Side-chain swaps in a minibinder for a GRF-like zinc ribbon protein

The site on this GRF-like zinc ribbon domain-containing protein from leotiomyceta asks a binder to match two kinds of surface. An extended N-terminal segment offers backbone hydrogen-bonding groups, while a helical region near the C-terminus mixes hydrophobic and charged side chains. All structures and binding outcomes described here are computed predictions, not measurements.

Target sequence: MSVSFDSSGVRSERTLAPPPEEPPSCYRCGGVSELSVTRSSNRNGNAGRPFYKCRSCGKFLVFNDNRGNDPTNPECNCGSSSKRQVSGRSKTVAGRLHYVCRLGTCDFFSPCRDENGVDSVVNMDFVEKLSQLSFI

Starting 90-residue minibinder: MKKELEIEIKIKNKDGNELELKLKLEIEGNKQVYTFKLKYKSKDGKKIPSNPKQLLKELIKNGSFDLDEKTKKHILVILDLVFPGDEKKQ

Here is the predicted structure of the unmutated complex.
Amino acid sequence: MSVSFDSSGVRSERTLAPPPEEPPSCYRCGGVSELSVTRSSNRNGNAGRPFYKCRSCGKFLVFNDNRGNDPTNPECNCGSSSKRQVSGRSKTVAGRLHYVCRLGTCDFFSPCRDENGVDSVVNMDFVEKLSQLSFI
Amino acid sequence: MKKELEIEIKIKNKDGNELELKLKLEIEGNKQVYTFKLKYKSKDGKKIPSNPKQLLKELIKNGSFDLDEKTKKHILVILDLVFPGDEKKQ
């Protein structure tokens, strides 16, 4: 006796949510943010990546791209879908996935967890490909 | 460099169970495109979940097929990213 399952080659697509339309105000000090670019030597998947940083206090606010901007991500405190990112040089566990504010307007942070509530961790060898595909 | 990832697995275990998985992910501008095919045959006649994501996760976790650890991790991560489960089941 045998039982079979066949999904028949489903094809679908997902449109990533946009980055901020204007430089966000710093949610820590209220200052003006400015656009900068990560160094090309970065090996955490962020080389050449544009981001906003507060000119006054230096606070990193948000990457200015659509990477990780899955519209099904949980909402940030601003009520918009969040941005998925990966921990890089953290002292804790490198490769942990988490969500931050997609617009850079609040300090939202939430660990990415699987359906069993376990933290999602990716192998650093996989980070490059996931970044190229805009998952992070 | 190519902005795509393709995973293709076609294996049969010693019990005669067969698994065929084909997953292709592409990125074009702001659009992620997914192609997913899963075919599974069980000789044991056990009840099979109709949800392909859950079926594949159960098969990987319970060791029904002898997949290397790196392959298991890649598939599981991709499944969660492509099909971000419904966390509202309670």

The binder's third strand pairs with the target's N-terminal segment, and its second helix lies against target Val122, Phe126 and Phe135. Each mutant is built on the parent, the best design so far, and its swaps are discarded unless it becomes the new parent.

The first mutant combines L55F and E87S. Binder Leu55, in the first helix, rests on target Phe5, and loop residue Glu87 grazes target Glu115. The mutant's predicted affinity is maintained. Phe55 finds no lasting partner and Ser87 only brushes target Thr72, so the larger ring appears to add nothing.

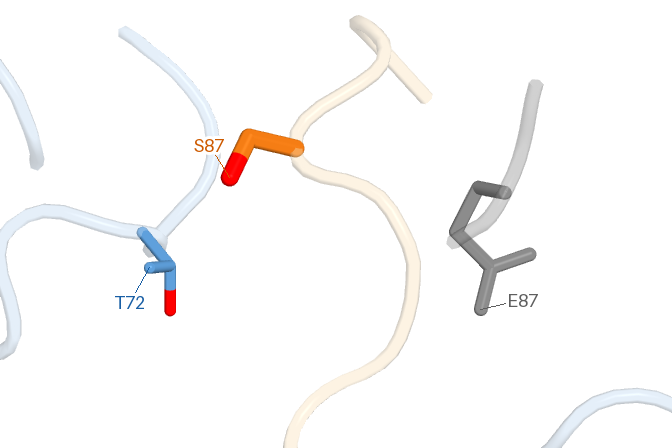
E87S near target Thr72, with the old binder overlaid on the new pose, the old side chain gray, the new one orange and the target blue. Here and below, any dashes link polar atoms that lie close in one sampled model; the text follows the consensus of the predictions, so the two can differ.

L38P and K39S alter the third strand, where Leu38 touches target Phe5 and hydrogen-bonds through its backbone to target Ser7, and Lys39 meets target Asp6. Grafting them onto the parent greatly loosens its modelled grip. Pro38 still touches Phe5, but the Ser7 bonds and Asp6 contact vanish. Proline lacks an amide hydrogen and probably disrupts strand pairing, although K39S may contribute.

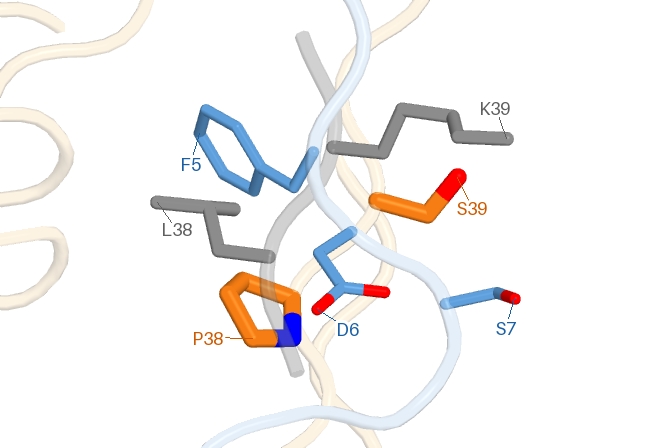
L38P and K39S beside target Phe5, Asp6 and Ser7.

V82A trims a second-helix residue whose backbone hydrogen-bonds to target Arg14. According to the model, the swap likely enhances binding, and this mutant becomes the parent. Ala82 keeps that bond and adds one to target Ser12, while binder Val33 and Thr35 gain contacts with target Glu13 and Arg11. The smaller side chain may let the helix settle nearer the target strand, even as binder Leu5 loses touch with the target helix.

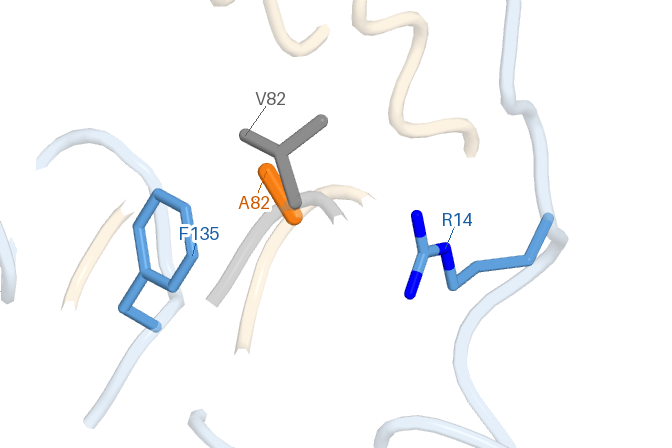
V82A beside target Arg14 and Phe135.

D44P replaces a loop aspartate that skims target Met1. Computed affinity stays about the same. Pro44 lies against target Met1 and Ser2, but contacts with a presumably mobile chain end may be worth little.

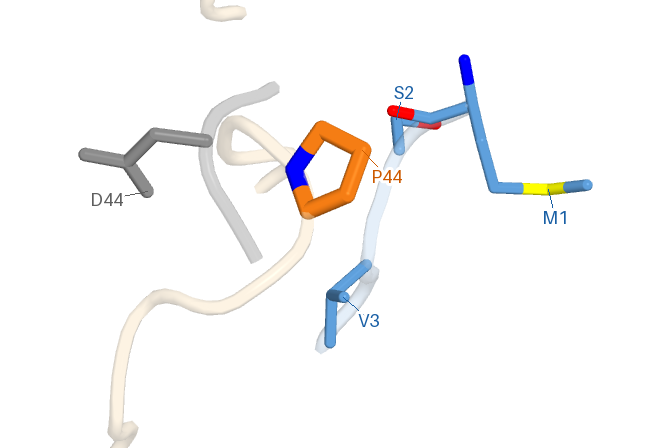
D44P beside target Met1, Ser2 and Val3.

L38I changes the branching of the strand residue whose backbone pairs with target Ser7. Adding it leaves the parent's predicted grip essentially unchanged. Ile38 retains the Ser7 bonds and touches target Phe5, consistent with the backbone mattering more here than exact side-chain shape.

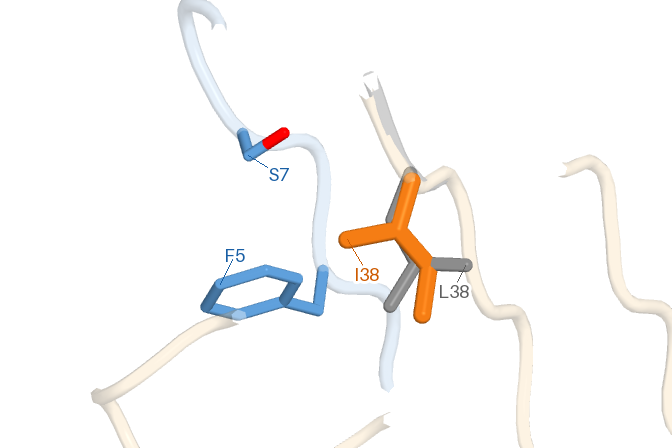
L38I beside target Phe5 and Ser7.

E4Q and K70R affect first-strand Glu4, which grazes target Lys129 and Leu133, and second-helix Lys70, which grazes target Asn123. The model suggests no real effect on binding. Gln4 stays peripheral, and Arg70 forms a salt bridge with target Asp125, perhaps too exposed to water to yield much.

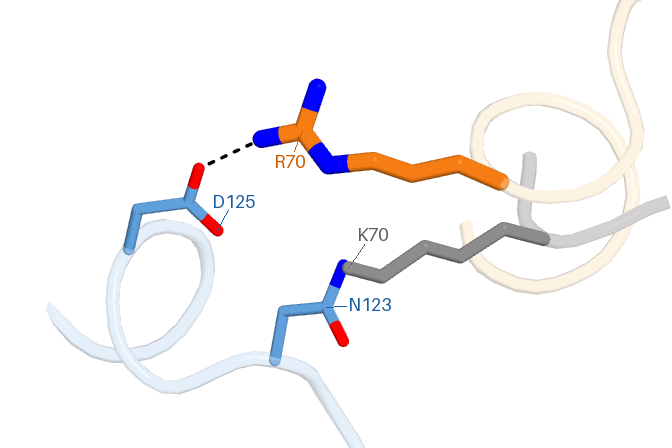
K70R beside target Asn123 and Asp125.

K3R and L25F lie in the first and second strands, where Lys3 contacts target Gln132 and Leu25 just reaches target Leu133. The mutant's expected affinity holds level. Phe25 sits more fully on Leu133 while Arg3 draws back from Gln132, so small changes may cancel.

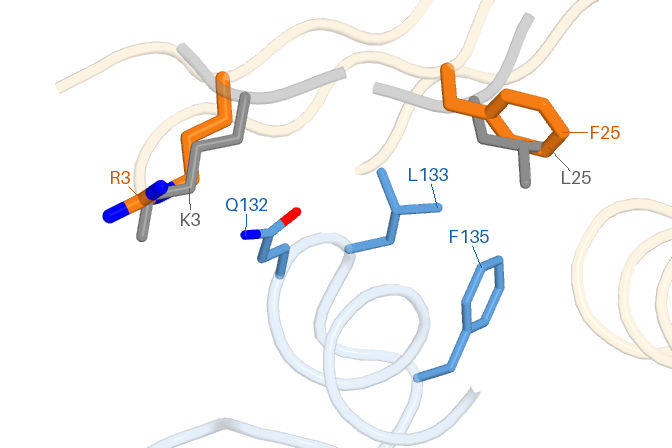
L25F and K3R beside target Gln132, Leu133 and Phe135.

L55A and I78L involve both helices: Leu55 touches target Phe5, and Ile78 touches target Phe126 and Leu130. Grafting the pair onto the parent leaves its modelled grip much as it was. Ala55 still meets Phe5, and Leu78 keeps Phe126 but not Leu130. Both positions seem to allow some variation among aliphatic side chains.

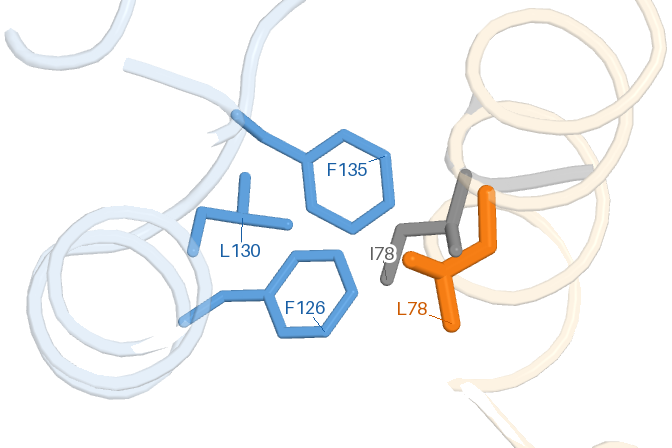
I78L beside target Phe126, Leu130 and Phe135.

Y34H comes with K88E. Third-strand Tyr34 pairs with the backbone of target Ser12 and leans on target Arg14 and Phe135, while loop residue Lys88 has no stable partner. By the model's account, binding likely improves, and both swaps enter the parent. His34 keeps Ser12 and Phe135, Glu88 remains unengaged, and binder Leu5 and Ile27 gain contacts with target Leu133 and Ser134. The smaller ring may fit more easily, but its effect cannot be separated from the charge reversal.

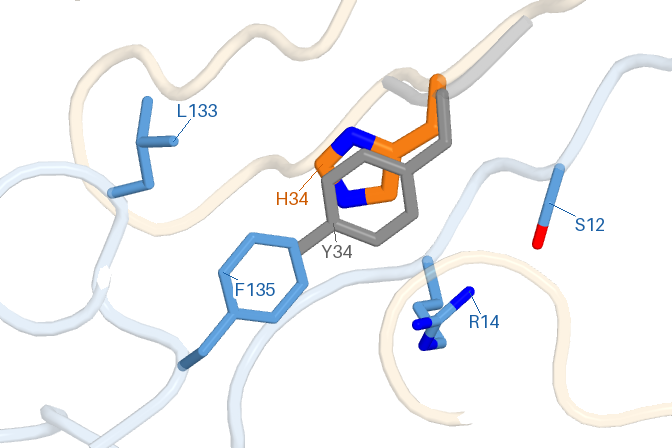
Y34H beside target Ser12, Arg14, Leu133 and Phe135.

H74R and V77I share a face of the second helix, where His74 touches target Phe126 and Val77 touches target Val122. Predicted affinity increases, making this mutant the parent. Arg74 keeps Phe126 and forms a salt bridge with target Asp125, while Ile77 spans target Leu97, Val122 and Phe126. Binder His34 also gains a hydrogen bond to target Arg14. Charge pairing and fuller hydrophobic packing are both plausible causes.

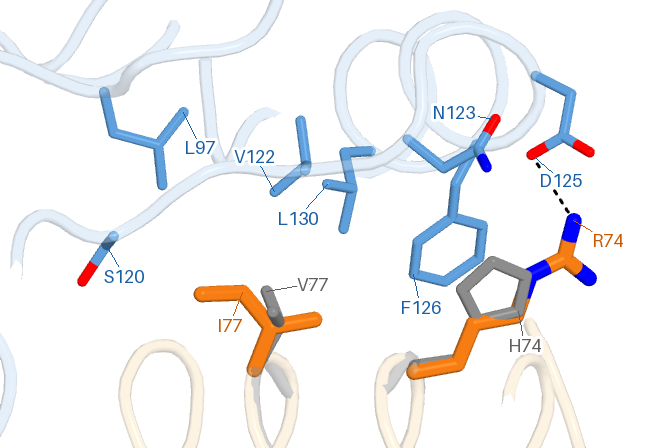
V77I and H74R with target residues including Leu97, Val122, Asp125 and Phe126.

G45M and I78E change a loop glycine that skims target Met1 and Val3, and the isoleucine resting on target Phe126. Together they loosen the parent's predicted grip. Met45 engages Met1 and Val3, but Glu78 loses Phe126 and scarcely reaches target Leu130. A carboxylate among hydrophobic groups is the likelier cost, though neither swap is tested alone.

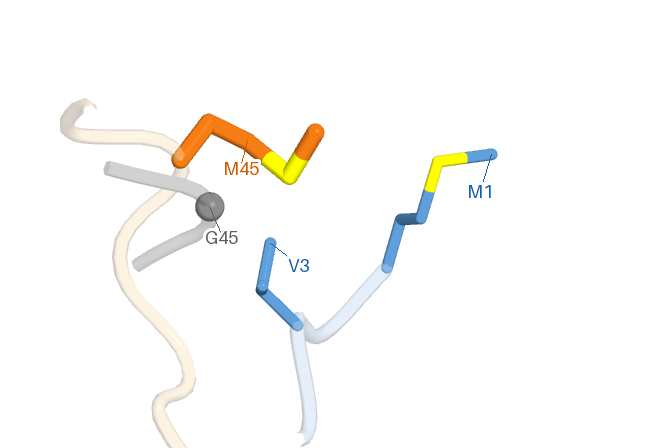
G45M beside target Met1 and Val3.

I77A and I78Y replace helix neighbours that both touch target Phe126, with Ile77 also covering target Leu97 and Val122. The model indicates that binding likely falls sharply. Ala77 retains only glancing contacts, Tyr78 meets target Phe135 instead of Phe126, and binder Leu5 leaves the target helix. A gap at one position and excess bulk at the next could together spoil the fit.

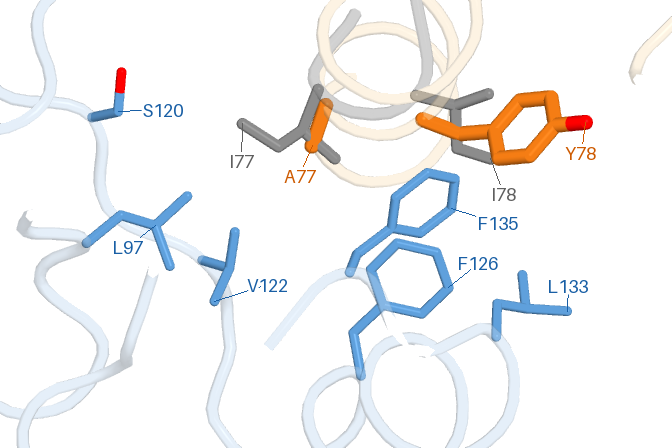
I77A and I78Y with target residues including Leu97, Val122, Phe126 and Phe135.

L81A and F83V shrink second-helix Leu81, which contacts target Arg84, Leu97 and Phe135, and loop residue Phe83, which covers target Val10 and Ser12. Computed affinity drops steeply. Ala81 keeps only Phe135, and Val83 merely brushes target Arg14. Lost hydrophobic burial probably explains this, with each swap's share unknown.

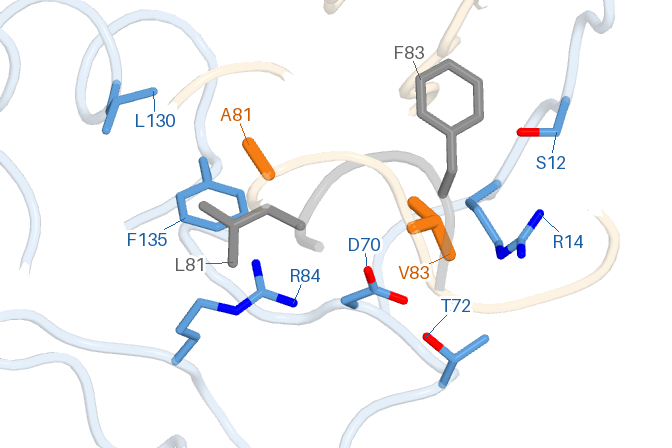
L81A and F83V with target residues including Ser12, Arg14, Arg84 and Phe135.

K41F replaces a third-strand lysine in light contact with target Ser2, Val3 and Ser4. Placed on the parent, it leaves the modelled grip about the same. Phe41 settles on Ser2, a small polar partner that presumably offers a ring little to bury.

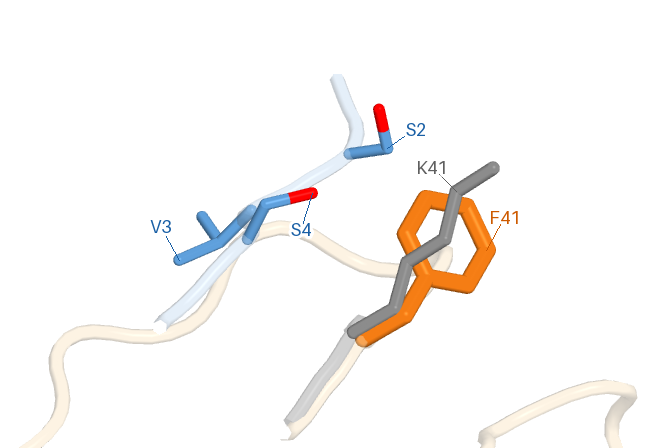
K41F beside target Ser2, Val3 and Ser4.

E4Q is next paired with S50R. Glu4 lies at the fringe of target Lys129 and Leu133, and loop residue Ser50 at the fringe of target Phe5. The model points to little or no effect on binding. Gln4 and Arg50 remain just as marginal, which probably explains the tolerance.

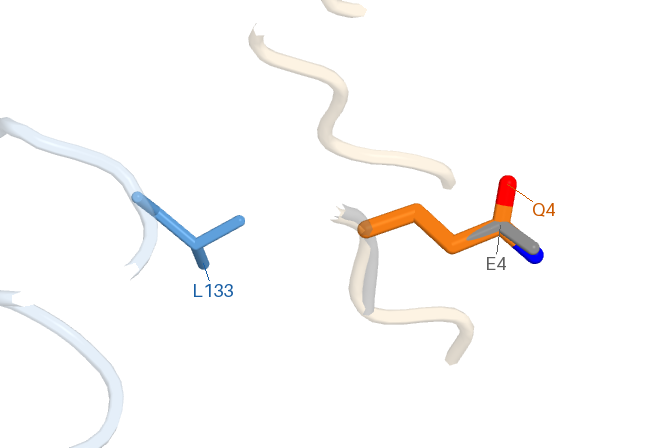
E4Q beside target Leu133.

V33S and I77K alter third-strand Val33, which touches target Glu13, and Ile77, which covers target Leu97, Val122 and Phe126. Predicted affinity decreases greatly. Ser33 hydrogen-bonds to target Arg11 and Glu13, but Lys77 only skirts target Ser120, Val121 and Val122. As with alanine at 77, leaving the hydrophobic patch uncovered is a likely cause, though both cases include a second swap.

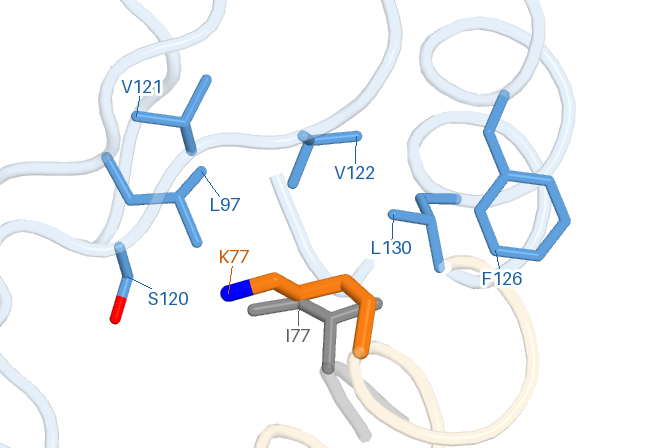
I77K with target residues including Leu97, Ser120, Val122 and Phe126.

V33F enlarges the same strand valine beside target Glu13. Grafting it onto the parent hardly alters the expected grip. Phe33 touches that same partner, suggesting that extra bulk finds nothing further to fill.

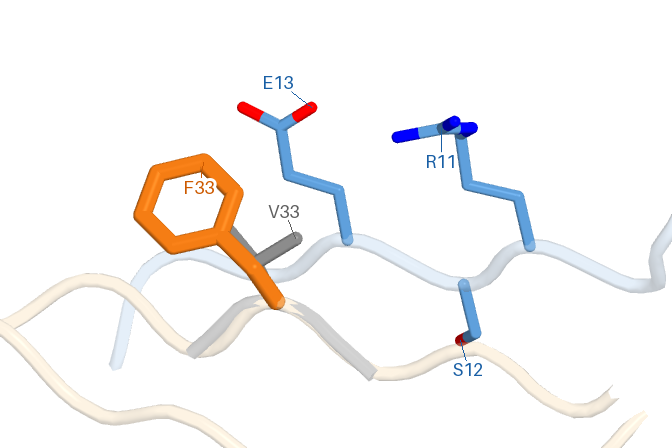
V33F beside target Arg11, Ser12 and Glu13.

G45F puts a ring on the loop glycine that skims target Met1 and Val3. From the model, binding is likely unaffected. Phe45 rests on Met1, again implying that contact with the target's terminus adds little.

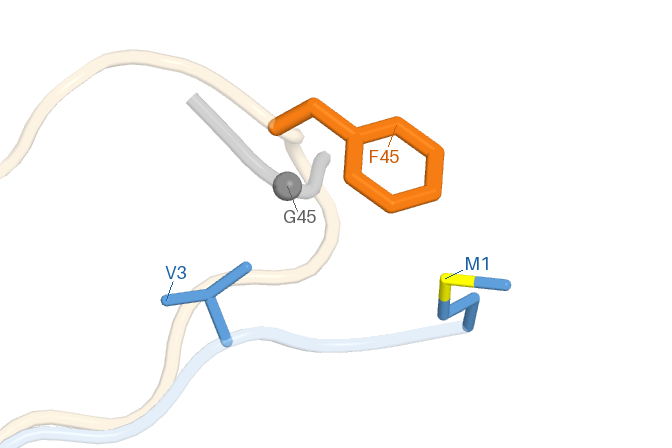
G45F beside target Met1 and Val3.

The best design overall carries Y34H, H74R, V77I, V82A and K88E. It is predicted to bind far better than the starting design, and its interface is modelled with confidence.

Final sequence: MKKELEIEIKIKNKDGNELELKLKLEIEGNKQVHTFKLKYKSKDGKKIPSNPKQLLKELIKNGSFDLDEKTKKRILIILDLAFPGDEEKQ

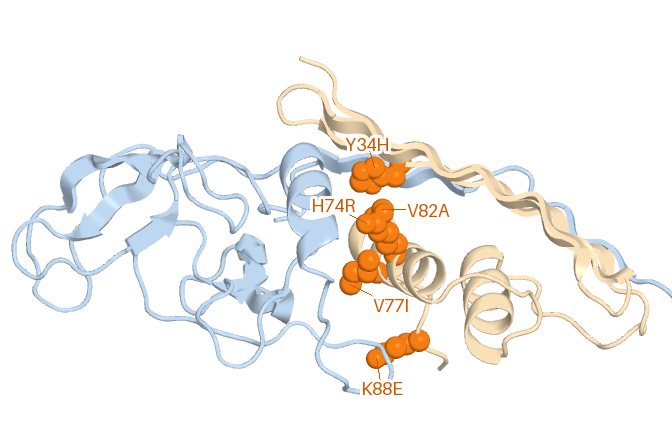
The whole final complex, with the target pale blue, the binder pale orange and side chains that differ from the start as orange spheres.

The predictions favor a binder whose third strand pairs, through positions 32, 34, 36, 38, 40 and 42, with the target backbone from Val3 to Arg14. Leucine or isoleucine serves at binder position 38, and histidine suits 34, although it is tested only alongside K88E. On the second helix, the favored combination is arginine at 74 near target Asp125, substantial aliphatic side chains at 77, 78 and 81 against target Leu97, Val122, Phe126 and Phe135, and a small alanine at 82. Phenylalanine at binder position 83 covers target Val10 and Ser12.

The changes to avoid, all inferred from paired swaps, are proline within the pairing strand, charge at binder positions 77 or 78, a bulky ring at 78, and truncation at 77, 81 or 83. Added bulk near the target's first few residues and conservative swaps at the rim bring no predicted gain.